Q: How does a minibinder grip a surface that mixes small nonpolar side chains with exposed charges? The site lies on a DUF952 domain-containing protein from Actinomycetes.

The target sequence is: MQIFHLARAADWQAAQASGAYTTSTRTASLAEEGFIHASTAEQLDGTARRFYSDETAPLVVLVLDDAVIEAAGTTVRHEAASDSQSYPHIFGAIDPAWVLDARPARFDGTGALRY

The starting binder is: QNYTGTDADEIVFDIKGKNYSFEELVILQQKIVEIAKKKYPEYTDVLVLVRRKAPGVYEVWIWLFKN

A model of the two together, with the target as the first chain:
């Protein structure tokens, strides 16, 4: 299943150079959270509007596949959050080679994430 | 396109090339960073994204920052 991670472009560029992406949210690392937050396609707009609407740095949506991640040996779990939805959590660093596409993203005039 | 919330100047264009591997695209991206730093020395930072749009066609995004 495709899952999506909203990243700052700077963090994505750094990960391509280092070989590992370790940011969970714009305020927390993988080490701090224990996992990297992700979204389904249906959840991505809501996550972006709730947590990134004031972001001034360039944003990128990282397109991933949980089957590819699990085949490489990293666990992906869909875990319940306080809003009654289950969100995909990635229990390890993202290998940049797992990223199917890195789409520049921005909020349009209605506040919706375009990518 | 609306660029609400972005503090960087932005350059976007397509290039045609061979079918680059992942590793080759990372190298190309790094080369574009260095070219942009030389061409735009008035900016303090540069970010570059190269993404595949179609076989042999790549979209290049350059973000230029002043601090």

A: It has to cover alanines and prolines while accommodating the charges beside them. The target presents helical Ala9, Ala10, Gln13 and Gln16, a loop around Pro58, and a strand carrying Asp101, Arg103, Pro104 and Arg106. Every structure, gain, loss and tie described here is computed, not measured.

Q: The first step is Q1Y/V48K. Binder Gln1 grazes target Arg106, and Val48, on the second strand, hydrogen-bonds through its backbone to target Gln13. Predict the consequence for engagement.

A: Probably far weaker engagement. Tyr1 finds no lasting partner. Lys48 keeps the backbone bond, but binder Gln29 loses its hydrogen bond to target Gln16. Lysine may suit the strand less than valine, though either edit could be responsible.

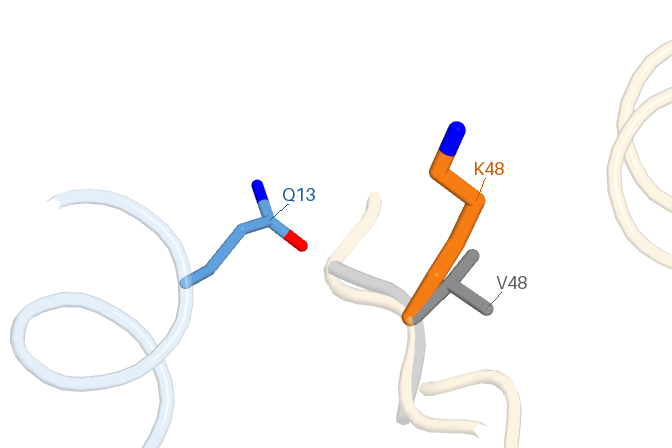
V48K beside target Gln13, with the old side chain gray, the new one orange and target residues blue. These views use one predicted model apiece and draw its polar contacts as dashes; some don't hold up in repeat predictions, and the text doesn't count them.

Q: Next is T4N/R51L. Binder Thr4 brushes target Phe107; Arg51, on the second strand, forms a salt bridge with target Asp101 and lies against Pro104, near the like-charged Arg103. Should this bind worse than the current lead?

A: Yes, far worse in prediction, with no reliable binding arrangement. Leucine cannot form the salt bridge, which is one possible cause.

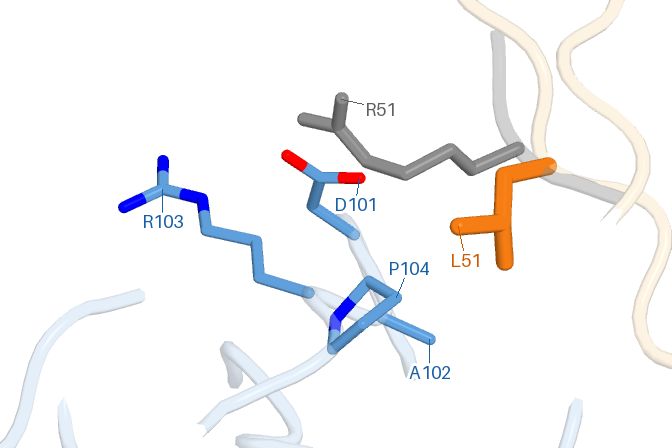
R51L with target Asp101, Ala102, Arg103 and Pro104.

Q: V26E/R51H changes the same arginine and the binder's helical Val26, which rests against target Gln16. Does it hurt or help?

A: It is predicted to hurt greatly, leaving the pose uncertain. Histidine is shorter than arginine and mostly neutral, while glutamate puts charge at a packing position; both could contribute.

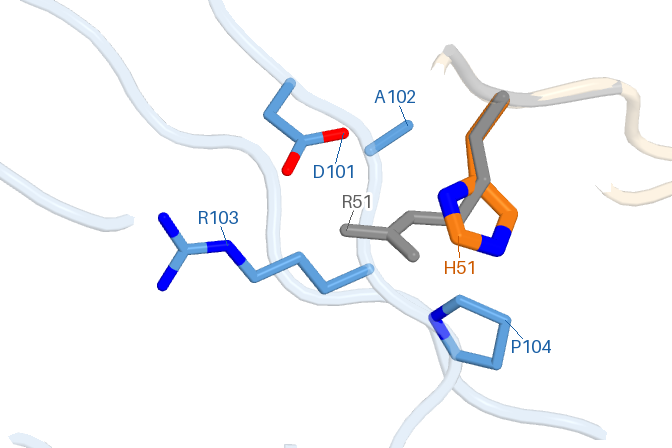
R51H, laid onto the earlier design's pose, with target Asp101 through Pro104.

Q: In E10D/W63Y, binder Glu10 on the first strand pairs with target Arg106, and Trp63 on the third covers target Ala9 and Pro58. What happens to engagement?

A: It is probably much weaker, and no dependable complex emerges. Both edits look conservative, but aspartate has less reach and tyrosine less nonpolar surface.

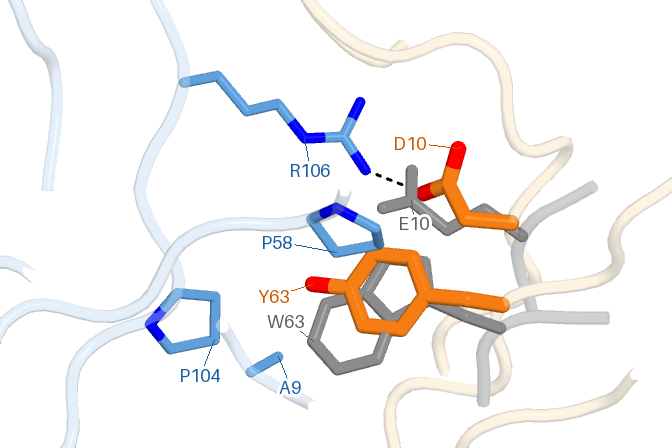
E10D/W63Y with target Ala9, Pro58, Pro104 and Arg106.

Q: F22Q/R51Y replaces the bridging arginine and binder Phe22, a helix residue lying over target Pro96 and Ala97. Should it bind worse?

A: Yes, the prediction is worse. Gln22 makes no sustained contact, and Tyr51 leans on target Arg103 and Pro104. That packing apparently cannot make up for losing both a nonpolar patch and a charge pair.

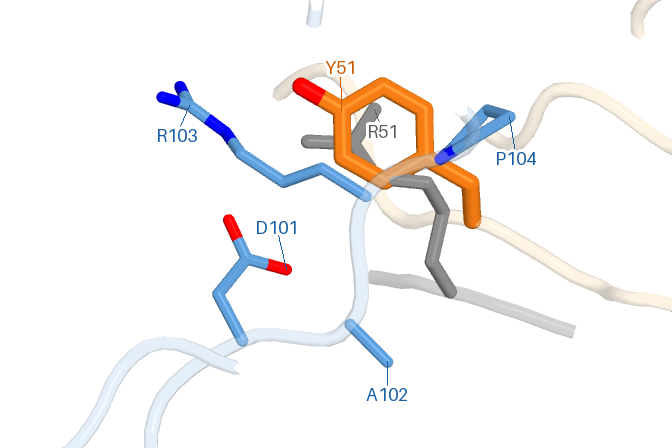
R51Y beside target Asp101 through Pro104.

Q: Say whether V46I/R51Q hurts or helps. Binder Val46, on the second strand, just reaches target Gln13, and Arg51 pairs with target Asp101.

A: It is expected to hurt. Ile46 remains marginal, and Gln51 touches target Pro104 without the bridge. With so little else changing, the missing charge is the likelier cause.

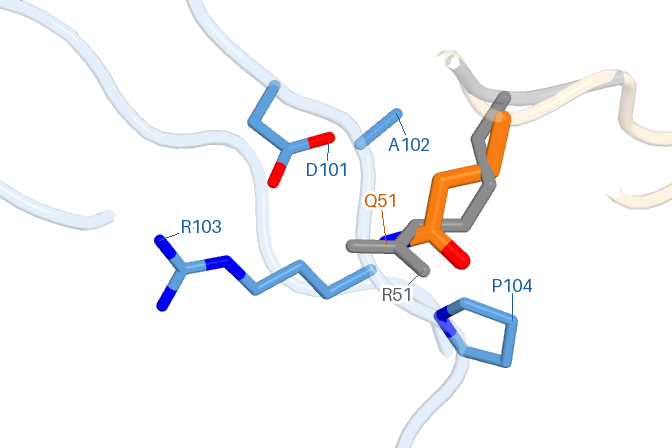
R51Q beside target Asp101 through Pro104.

Q: Q1G/E10Y alters two binder residues near target Arg106: Gln1, which grazes it, and Glu10, its salt-bridge partner. What do you predict?

A: Probably far weaker engagement, with no trustworthy pose. Both replacements of Glu10 have now fared badly, suggesting that its charge and reach matter, though neither came alone.

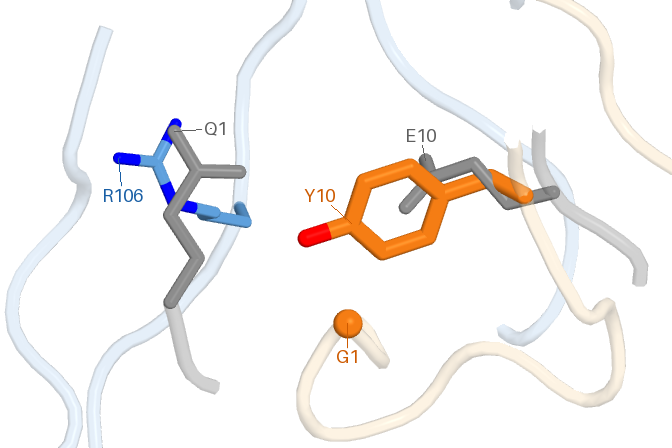
Q1G/E10Y near target Arg106.

Q: Y3F/T6K edits the binder's opening loop, where Tyr3 lies against target Arg106 and Thr6 skims target Thr56 and Pro58. Should it bind worse?

A: No, it should bind better, and it becomes the current lead. Phe3 lightly meets target Ala57 and Pro58, while Lys6 has no regular partner. Binder Leu49 gains contact with target Val60, and Arg51 leaves target Pro104 but keeps its bridge. A small repositioning may explain the gain.

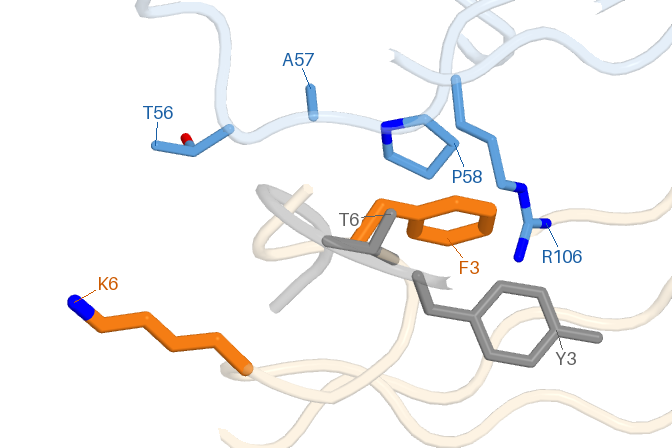
Y3F/T6K, with the old binder laid onto the new pose, near target Thr56, Ala57, Pro58 and Arg106.

Q: T44P/R51Y changes binder Thr44, a second-strand residue with no stable target contact, and the arginine paired with target Asp101. Does it hurt or help?

A: The prediction is that it hurts badly. Pro44 stays out of contact. Tyr51 hydrogen-bonds to target Arg103, and the opening loop gains contacts with target Arg8 and Glu55. These seem not to replace the salt bridge, and proline may also disturb the strand.

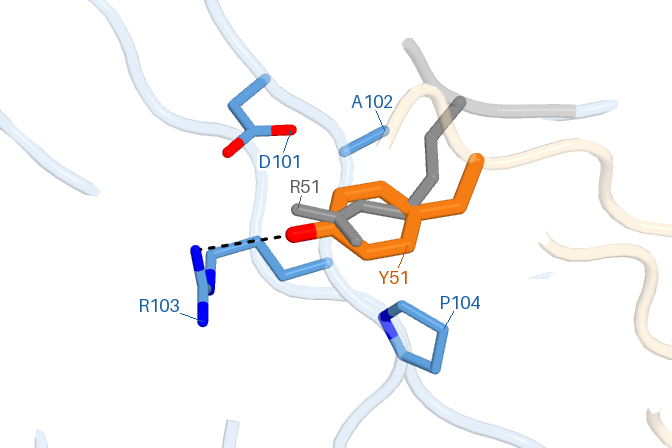
R51Y with target Asp101, Ala102, Arg103 and Pro104.

Q: Now D7P/R52K. Binder Asp7, in the loop, has no persistent contact in the current lead, and Arg52, on the second strand, skims target Asp101. Predict the consequence.

A: Probably stronger engagement, so both edits carry forward. Pro7 settles against target Pro58, binder Leu47 gains contact with target Gln13, and Lys52 stays peripheral. Proline plausibly adds nonpolar surface and stiffens the loop, but its share is not isolated.

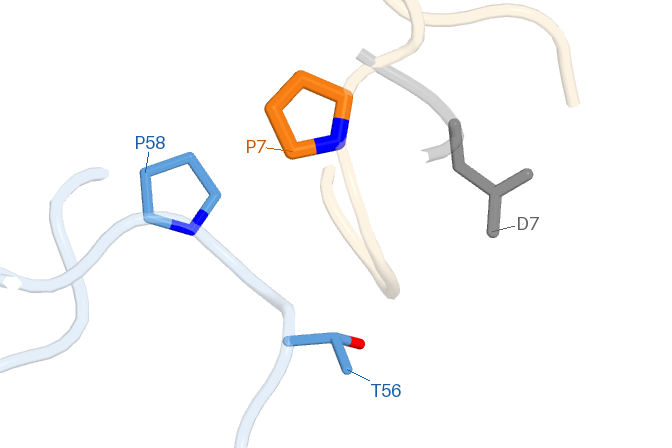
D7P near target Thr56 and Pro58.

Q: F22M/L49V changes binder Phe22, over target Pro96 and Ala97, and the second strand's Leu49, against target Val60 and Pro104. Should it bind worse?

A: Yes, it is modelled as worse. Met22 shifts to target Val99 and Leu100, and Val49 meets target Ala102 and Pro104. Binder Arg51 loses its salt bridge despite being unedited, so the rearrangement may cost more than its new backbone hydrogen bonds return.

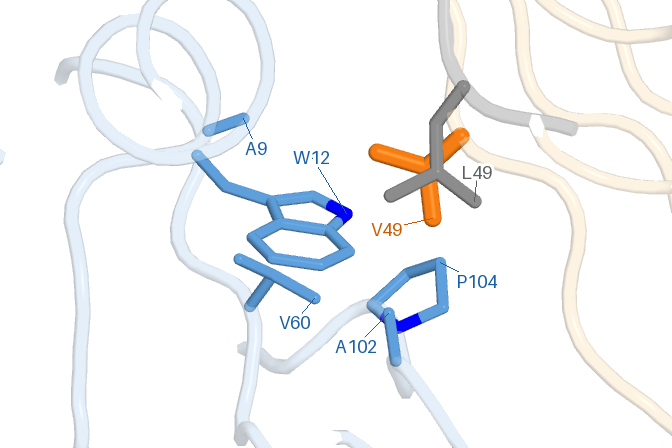
L49V among target Ala9, Trp12, Val60, Ala102 and Pro104.

Q: Does V48M/R51N hurt or help? Binder Val48 supplies the backbone bond to target Gln13, and Arg51 the bridge to target Asp101.

A: It is expected to hurt greatly. Met48 preserves the bond, Asn51 rests on target Pro104, and binder Val26 loses target Gln16. The absent bridge is again a suspect, as is removing a strand-favoring valine.

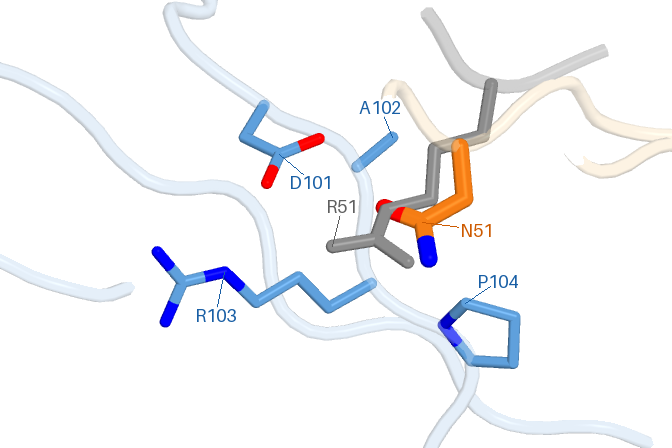
R51N beside target Asp101 through Pro104.

Q: T4S/I35E alters binder Thr4 in the loop and Ile35 in the helix, neither in consistent contact with the target. What happens to engagement?

A: It is probably stronger, and this becomes the current lead. Ser4 only brushes target Glu55, Thr56 and Ala57, and Glu35 has no steady partner. The contacts do not explain the gain.

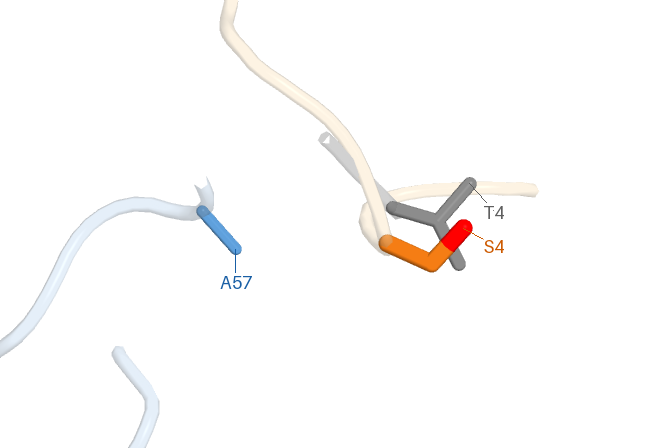
T4S near target Ala57.

Q: In E23K/R51L, the binder's helical Glu23 has no lasting target contact, while Arg51 bridges to target Asp101 and lies along Arg103. Should it bind worse?

A: Yes, far worse by prediction. Lys23 gains nothing, and Leu51 touches target Pro104. Binder Val26 and Leu49 lose target Gln16 and Val60, respectively. The salt bridge may help seat the wider interface, though the helix's charge reversal could also matter.

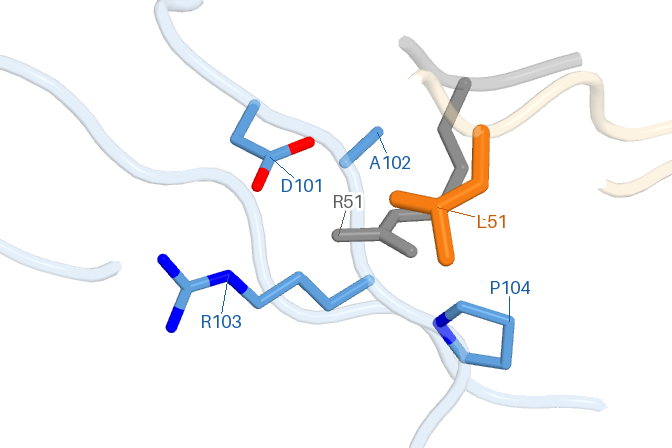
R51L beside target Asp101 through Pro104.

Q: Say whether K6I/L49A hurts or helps. Binder Lys6 grazes target Thr56, and Leu49 covers target Val60 and Pro104.

A: Neither, in prediction, so the current lead stays. Ile6 has no firm contact, and Ala49 scarcely reaches leucine's partners. Binder Pro7 and Leu47 lose target Pro58, but Ser4 and Gly5 gain hydrogen bonds to target Glu55 and Thr56. Those may offset the lost packing.

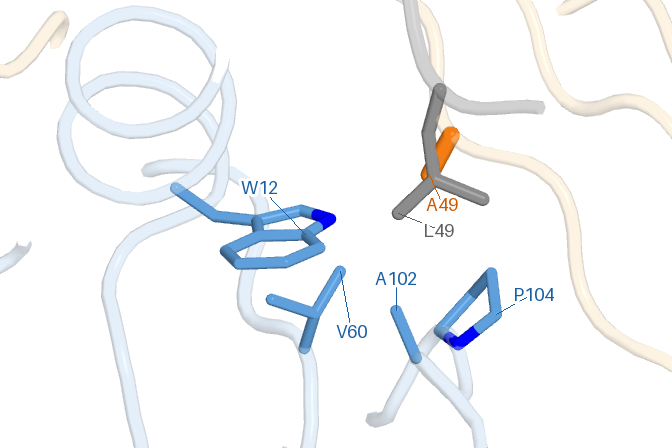
L49A among target Trp12, Val60, Ala102 and Pro104.

Q: V26H/L47H changes binder Val26, against target Gln16, and the second strand's Leu47, which spans target Ala9, Ala10, Gln13 and Pro58. Predict the consequence.

A: Probably far weaker engagement. His26 moves to target Ala17, and His47 retains only target Ala10. Polar, flat rings appear to fit these surfaces less well than branched nonpolar side chains.

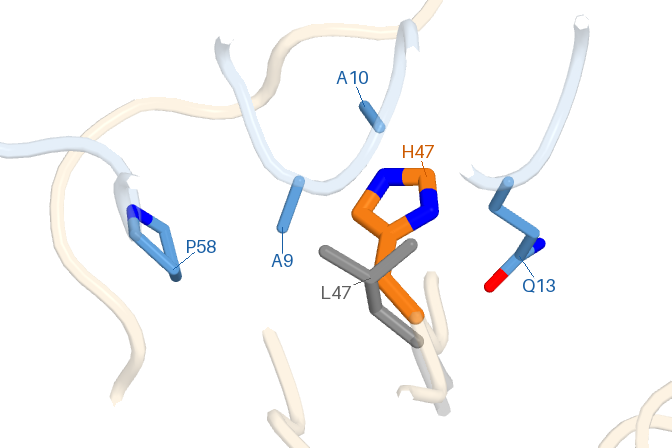
L47H with target Ala9, Ala10, Gln13 and Pro58.

Q: Which design comes out best overall?

A: The one carrying Y3F/T4S/T6K/D7P/I35E/R52K. It is predicted to bind far better than the start, with a confidently modelled interface in which binder Phe3 now rests on target Ala10.

Its sequence is: QNFSGKPADEIVFDIKGKNYSFEELVILQQKIVEEAKKKYPEYTDVLVLVRKKAPGVYEVWIWLFKN

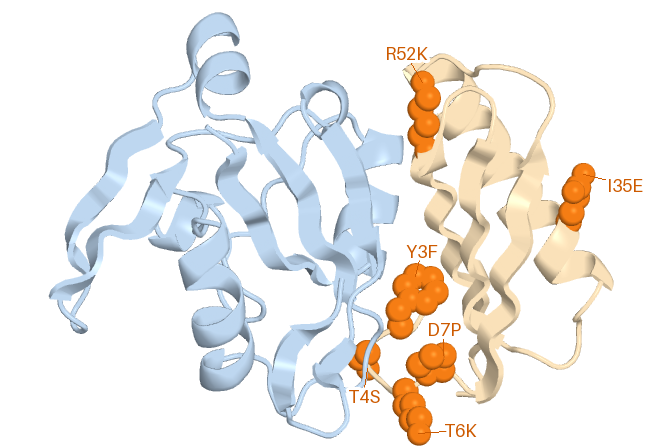
The final complex, with the target pale blue, the binder pale orange and side chains that differ from the start as orange spheres.

Q: What does this target want from a binder?

A: The predictions favor long, charged partners for its strand: binder Arg51 for target Asp101, and binder Glu10 for target Arg106. Every replacement of Arg51 accompanies a predicted loss, even though it removes a like charge near target Arg103. Since all edits come in pairs, these assignments remain inferences.

They also favor nonpolar cover. Binder Leu47 and Trp63 lie over target Ala9 and Pro58, with Pro7 and Phe65 adding to the Pro58 contact. Binder Trp61 and Leu49 meet target Pro104, although position 49 can shrink to alanine in at least one setting. On the binder's helix, Phe22 suits target Pro96 and Ala97, while Val26 and the hydrogen-bonding Gln29 suit target Gln16. Binder Val48 bonds to target Gln13 through its backbone, and both variants replacing it fare poorly.

The predicted gains come from edits at the margins, each pair including a change in the opening loop. The models argue against shortening or neutralizing the salt-bridge partners, and against putting polar side chains at binder positions 22, 26 and 47.